Interviewer: The target is a GIY-YIG nuclease family protein from the PVC group: MARVSLSESISASDPRPAAYALLSASRQYIYKGACRNLKERLRDHQAGRCPKTRHRRPLELLHFEYCRDYSEALKMETFLKSGQGRKMLKSLLSE

The starting nanobody, numbered sequentially along its chain, is: DVQLVESGGGLVQPGGSLRLSCAASESIDSLSSIAWYRQGPGEQRELVAVITSSGYTFYADSVKGRFTISRDNAKNMVYLLMSNLRPEDTAVYYCNRLPGDPWGQGTQVTVSS

Predicted structure:
């Protein structure tokens, strides 16, 4: 499947709690986060309002998981930051 | 509320194969990843395999090359085909969404040497 821009990901996303991973243009940096509203959080990243990703734009959405609530999003974020989560995210890059 | 029910476990000899099934009571959210976990005696539950909504897969190093996860969205099923089974694969296997709560009862796989 062809990769899509962050703008296309924003359009396709719901305003739901989520954990997510963003890939930098260099493809050497994967940002992992959790949010209460995925659509708004992705807009923040695109607009440069997130200091940790501001200088790594353009970004693309590598992976996301909608969650029942923010507490679950934080647990999923912890998984994405773990060794197994990192390996999973890197395997998505080989596509 | 989607409930996931595991089945297909059993007793098998080393080198054998089993196919585990994960049945959803309702349509699986097309945007959710589904995962198999396992918990051996006295061990913590560990991630075994993941299949994303788009069909990408991930496997733990301990099972890569031997296990295959797949999904059939029309039937609301996710499968784990386990081949070349080893005694250390003995565990209760659970399927769940990522993230998933609550856990089901699981299905027991016993590989006897």
């Amino acid at each position: 499947m062809a990769r899509v821009s962050l703008s296309e990901s924003i359009s396709a996303s719901d305003p739901r709690p989520a954990a997510y991973a963003l890939l930098s243009a260099s493809r050497q940096y994967i940002y992992k986060g959790a949010c209460r509203n995925l659509k708004e959080r992705l807009r923040d990243h695109q607009a440069g309002r997130c200091p940790k990703t501001r200088h790594r734009r353009p970004l693309e959405l590598l992976h996301f998981e909608y969650c029942r609530d923010y507490s679950e999003a934080l647990k999923m974020e912890t998984f994405l930051k773990s060794g197994q989560g990192r390996k999973m995210l890197k395997s998505l890059l080989s596509e | 509320d989607v409930q996931l029910v595991e089945s297909g476990g059993g007793l098998v000899q080393p080198g054998g194969s089993l196919r585990l099934s994960c049945a959803a009571s309702e349509s699986i959210d097309s945007l959710s990843s589904i995962a198999w976990y396992r918990q051996g005696p006295g061990e913590q539950r560990e991630l075994v395999a993941v299949i994303t909504s788009s069909g990408y897969t991930f496997y733990a190093d301990s099972v890569k090359g031997r296990f295959t996860i797949s999904r059939d969205n029309a039937k609301n099923m996710v499968y784990l085909l386990m081949s070349n089974l080893r005694p250390e694969d003995t565990a209760v296997y659970y399927c769940n969404r990522l993230p998933g709560d609550p856990w089901g009862q699981g299905t027991q796989v016993t590989v006897s040497s």

Designer: All structures here, and all verdicts on whether binding strengthens, weakens or holds, come from computation rather than measurement.

Interviewer: The first candidate is S33T/Y56I/T57S, in the binder's CDR1 and CDR2 loops. What happens?

Designer: Predicted affinity stays about the same. Position 33 gains a methyl group, 57 loses one, and 56 trades an aromatic ring for a branched hydrocarbon. Neither this candidate nor the start has a reliable placement on the target, so there are no contacts to compare. The start remains the working design.

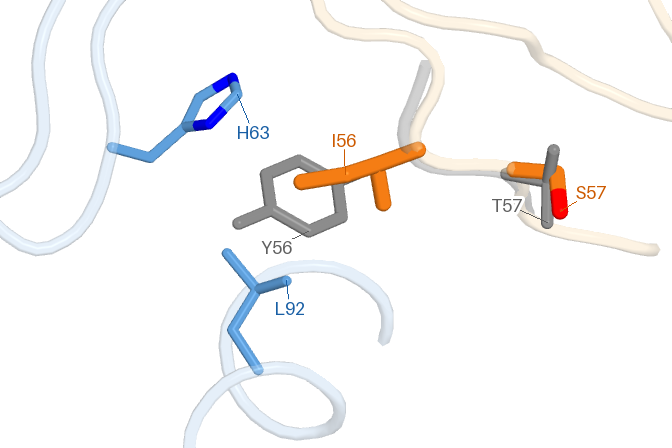
Y56I/T57S near target His63 and Leu92, with the old binder laid onto the new pose; close-ups show old side chains gray, new ones orange and target residues blue. Each close-up shows one of several predicted models, with close polar atoms joined by dashes; the text counts only contacts that most of the models share.

Interviewer: What about L31I/Y56F, in the same loops?

Designer: Predicted affinity is essentially unchanged, and the pair is not kept. Contacts can now be described, though: the binder's Phe56 rests against target Ser91, Leu92 and Glu95, while its Ile31 makes no consistent contact. Phenylalanine suits a leucine neighbour but cannot hydrogen-bond to the two polar side chains.

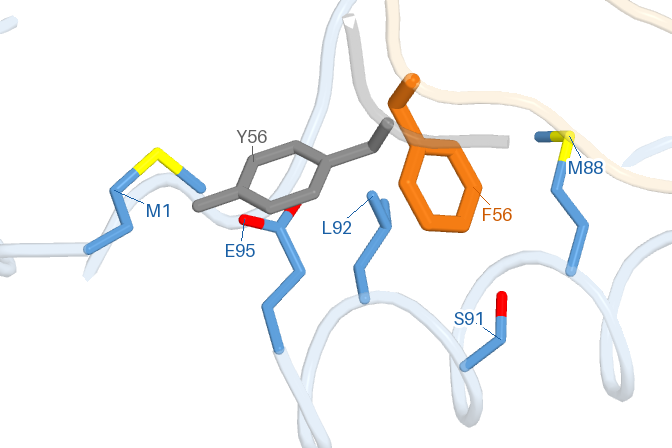
Y56F with target Met1, Met88, Ser91, Leu92 and Glu95.

Interviewer: And S32N alone, in CDR1?

Designer: That decreases predicted affinity, so it is dropped. A small hydroxyl side chain becomes a larger amide, but without a trustworthy pose the cause of the loss is unclear.

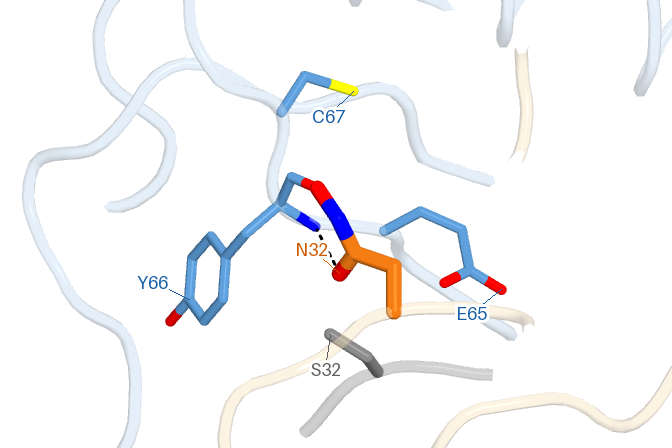
S32N with target Glu65, Tyr66 and Cys67.

Interviewer: How does I28L/L31I/F58H fare?

Designer: Predicted affinity decreases. Leucine and isoleucine swap places in CDR1, and a hydrophobic ring in CDR2 becomes smaller and more polar. The placement remains uncertain, and none of the three can be singled out.

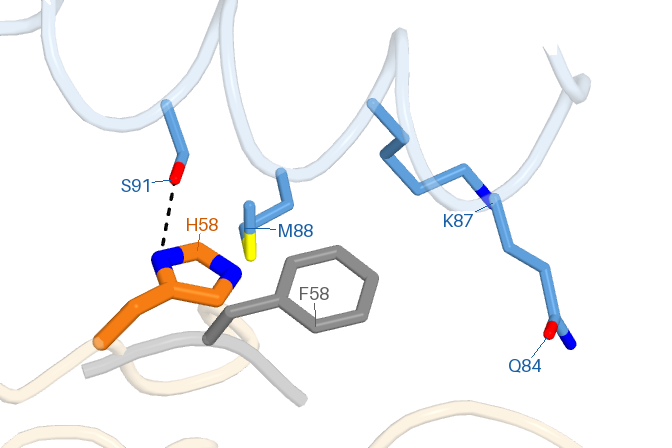
F58H with target Gln84, Lys87, Met88 and Ser91.

Interviewer: What does S33Y do in CDR1?

Designer: It leaves predicted affinity about level. Tyrosine offers far more surface than serine, yet no dependable binding arrangement emerges. We stay with the start.

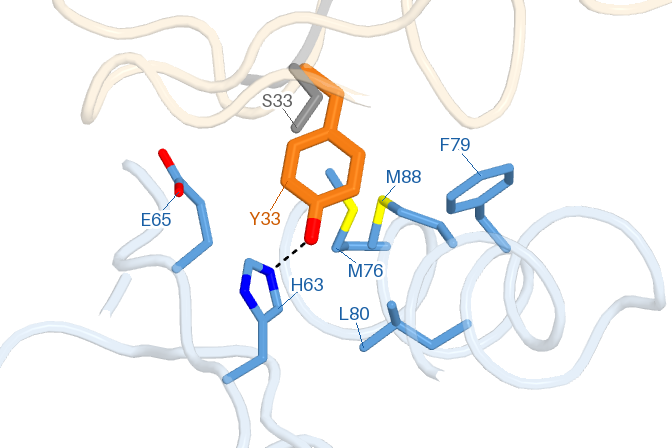
S33Y with target His63, Glu65, Met76, Phe79, Leu80 and Met88, the old binder laid onto the new pose.

Interviewer: And S33D/D101V, which reaches into CDR3?

Designer: There is a decrease in predicted affinity. The pair adds a negative charge to CDR1 and removes one from CDR3. Either could matter, and the unresolved pose cannot tell us which.

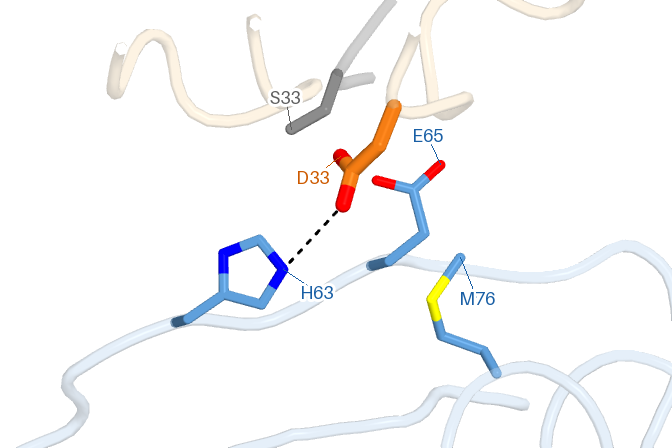
S33D with target His63, Glu65 and Met76.

Interviewer: What about P99R/D101E, both in CDR3?

Designer: Predicted affinity decreases here too. A rigid proline gives way to a long, positive arginine, and the acidic side chain grows by one carbon. There are no reliable contacts to explain the result.

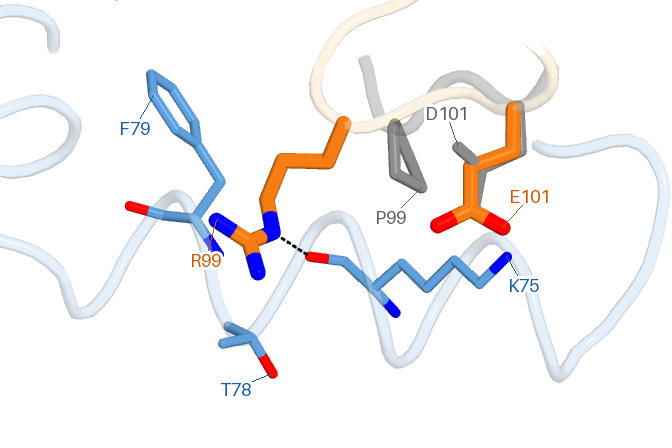
P99R/D101E with target Lys75, Thr78 and Phe79, the old binder laid onto the new pose.

Interviewer: And L98T/P99G, in that same loop?

Designer: This pair decreases predicted affinity. It removes hydrophobic surface and probably loosens the loop, since glycine is much more flexible than proline. That is an inference from chemistry alone, as the docking stays uncertain.

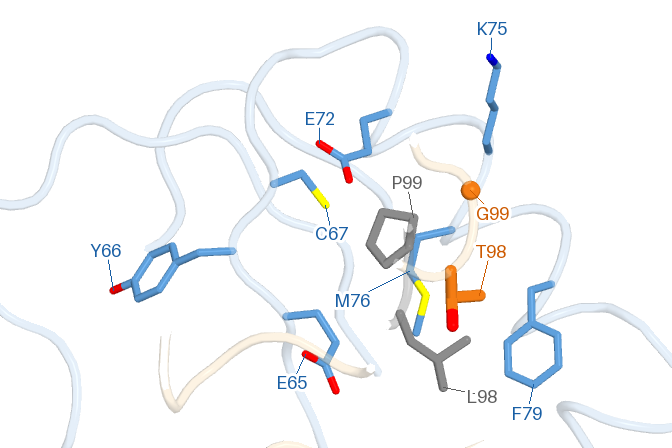
L98T/P99G with target Glu65, Tyr66, Cys67, Glu72, Lys75, Met76 and Phe79.

Interviewer: How about D29N/T52I/Y56D, across CDR1 and CDR2?

Designer: Again predicted affinity decreases, with no settled pose. If the binder's Asp56 sits where Phe56 did, its negative charge would face target Glu95. Repulsion is plausible, but the other two replacements could equally be responsible.

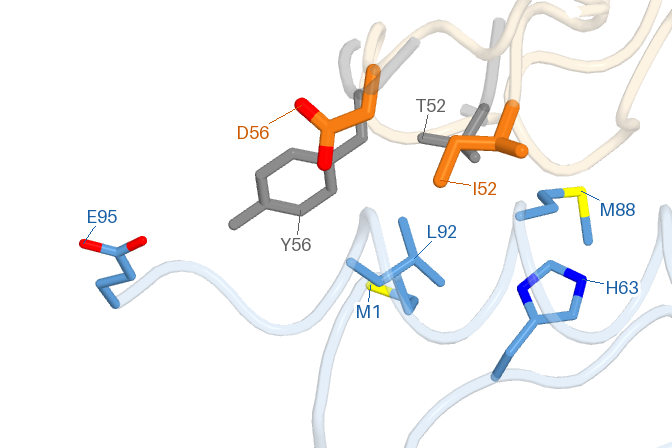
Y56D/T52I with target Met1, His63, Met88, Leu92 and Glu95.

Interviewer: What does L31I do by itself?

Designer: Predicted affinity holds roughly steady. Moving the branch point of this CDR1 side chain yields no convincing placement, and the replacement is not adopted.

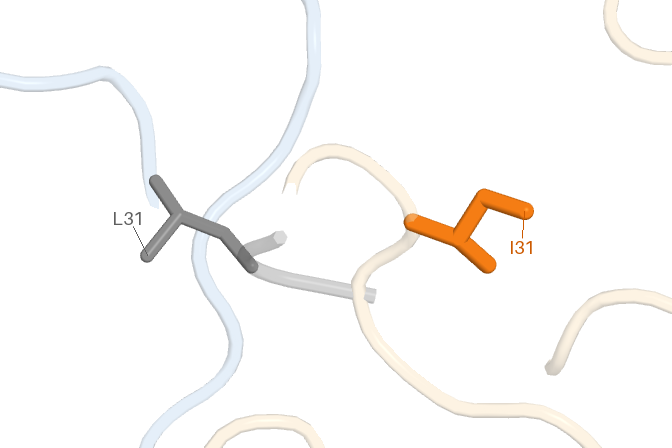
L31I, with the old binder laid onto the new pose and no target residue near enough to draw.

Interviewer: And V50P/Y56M, in CDR2?

Designer: There is no real change in predicted affinity. Proline constrains the backbone, and methionine puts a flexible chain in place of a ring. The pose is still undetermined, and the start is still the working design.

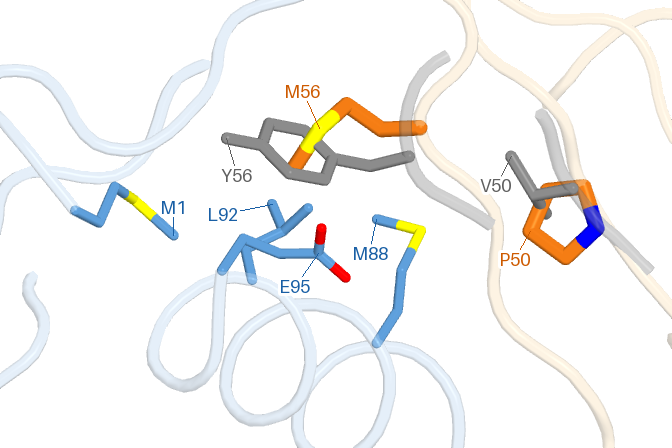
Y56M/V50P with target Met1, Met88, Leu92 and Glu95.

Interviewer: What about S32N/Y56H/R97K, one replacement in each loop?

Designer: Predicted affinity increases, and this becomes the working design. Where the start had no reliable pose, the binder's His56 now hydrogen-bonds to target Ser91 and Glu95 and lies against both, along with Leu92. Histidine keeps a flat ring for packing while adding nitrogens that can pair with polar neighbours. In CDR3, Lys97 forms a salt bridge with Glu72, on a target helix. The binder's Asn32 only grazes target Glu65, Tyr66, Cys67 and Glu72.

Interviewer: Which replacement is responsible?

Designer: None is isolated. S32N alone decreased predicted affinity, so I suspect the other two, or the combination.

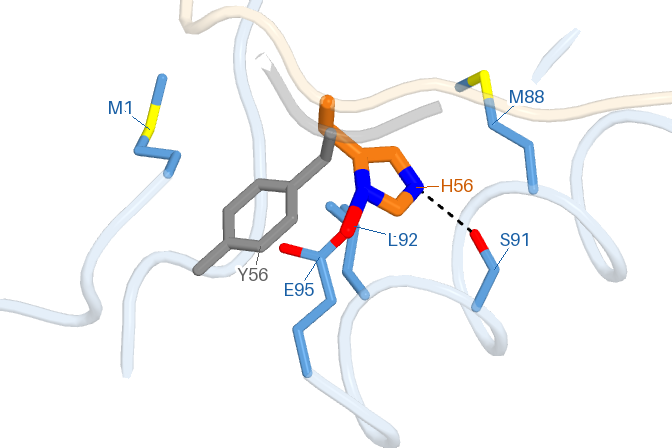
Y56H with target Met1, Met88, Ser91, Leu92 and Glu95.

Interviewer: On that background, what does T57S/P99Y do?

Designer: It increases predicted affinity, and both are carried forward. In CDR3, Pro99 lay against target Lys75 only, whereas Tyr99 reaches Met76 as well. A broad ring can cover both methionine and the hydrocarbon stem of lysine. Position 57 in CDR2 has no lasting contact before or after. Elsewhere, binder Leu98 gains packing on target Met88, and binder Asp29 gains a salt bridge to target Arg16. Tyr99 looks the likelier contributor, though it is not tested alone.

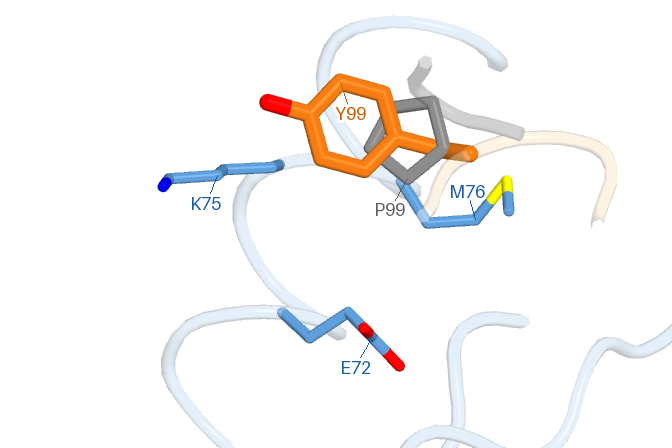
P99Y with target Glu72, Lys75 and Met76.

Interviewer: And F58Y/D101E, in CDR2 and CDR3?

Designer: With these, predicted affinity increases, so they join the working design. The binder's Tyr58 sits against target Lys87 and Met88 just as Phe58 did. Its Asp101 only brushed target Arg68, and the longer Glu101 brushes Lys75 too. Binder Leu47 gains a backbone hydrogen bond to target Gln84 but loses its packing on Phe79. Two salt bridges also go: binder Asp29 to target Arg16, and binder Asp61 to target Lys87. These mixed changes do not clearly explain the gain.

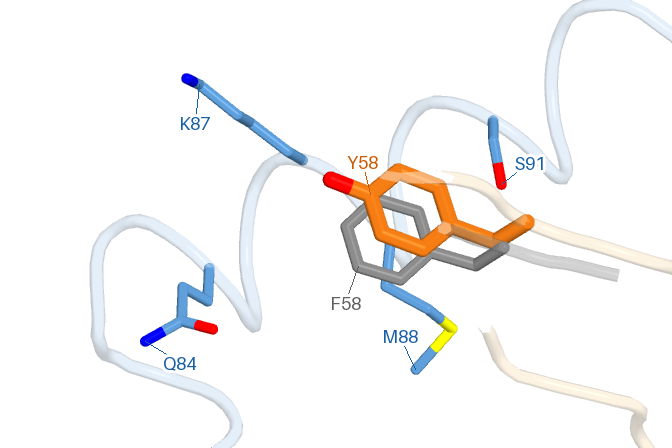
F58Y with target Gln84, Lys87, Met88 and Ser91.

Interviewer: What does L31I do in this setting?

Designer: This time predicted affinity increases, and it is kept. Neither leucine nor isoleucine at 31 touches the target consistently. However, binder Ser33 gains a hydrogen bond to His63 on a target strand, and binder Glu101 now forms a salt bridge with target Lys75. I infer an indirect effect on how CDR1, and with it the binder, settles. The same replacement made no difference to the start, so its value seems to depend on an interface already being in place.

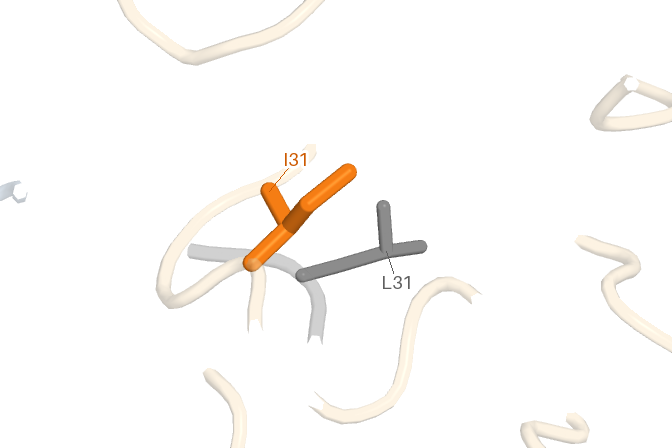
L31I, with no target residue close enough to be shown.

Interviewer: And E101S, in CDR3?

Designer: Predicted affinity decreases sharply, so the working design keeps Glu101. Serine is short and uncharged: the salt bridge to target Lys75 disappears, and no steady contact replaces it. Binder Tyr58 also loses its contact with target Ser91, though binder Leu47 regains target Phe79. The charge pair probably helps hold the whole binder in position.

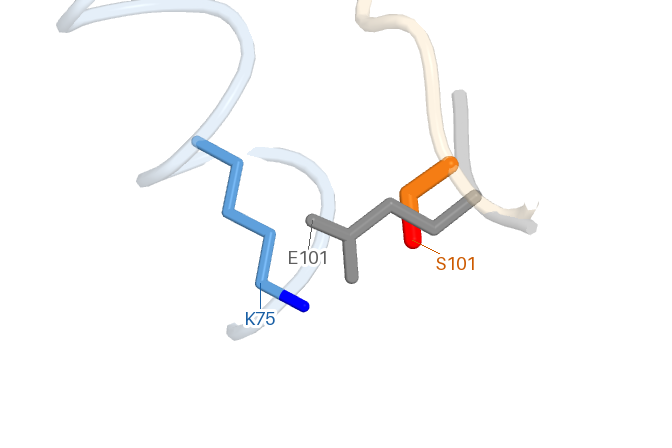
E101S with target Lys75.

Interviewer: Which design is best overall?

Designer: The one carrying L31I/S32N/Y56H/T57S/F58Y/R97K/P99Y/D101E. Its predicted affinity is far above the start's, and its interface is modelled with confidence.

Its sequence is: DVQLVESGGGLVQPGGSLRLSCAASESIDSINSIAWYRQGPGEQRELVAVITSSGHSYYADSVKGRFTISRDNAKNMVYLLMSNLRPEDTAVYYCNKLYGEPWGQGTQVTVSS

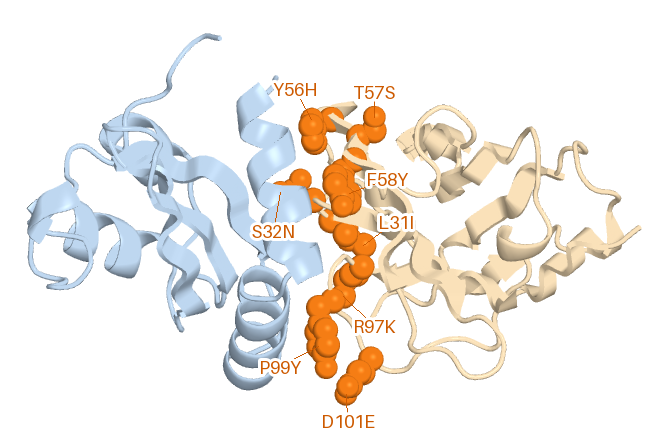
The whole final complex, with the target pale blue, the binder pale orange and side chains that differ from the start as orange spheres.

Interviewer: What does this target want from a binder?

Designer: The predictions favor hydrophobic cover over its helices, with matched charges alongside. Binder Leu98 contacts target Met76, Phe79, Met88 and Glu65, supported by Tyr37 on Phe79 and Val50 on Met88. Aromatic rings suit binder position 99, against target Lys75 and Met76, and position 58, against Lys87, Met88 and Ser91. At 56, they favor a ring that can hydrogen-bond to target Ser91 while packing on Leu92.

For charges, the best-supported choice is a long acidic side chain at binder 101, facing target Lys75. Binder Lys97 pairs with target Glu72, and binder Asp1 with target Arg68. Small polar residues suit the target's strand: binder Asn32 hydrogen-bonds to the Phe64 backbone, and Ser33 to His63 and Glu65. Behind them, isoleucine is favored at 31 despite making no steady contact.

Above all, the predictions argue against trading Glu101 for a short, neutral side chain. More tentatively, since these came in combinations, they disfavor an acid at 33 or 56, histidine at 58, arginine at 99, and shrinking 98 and 99 together.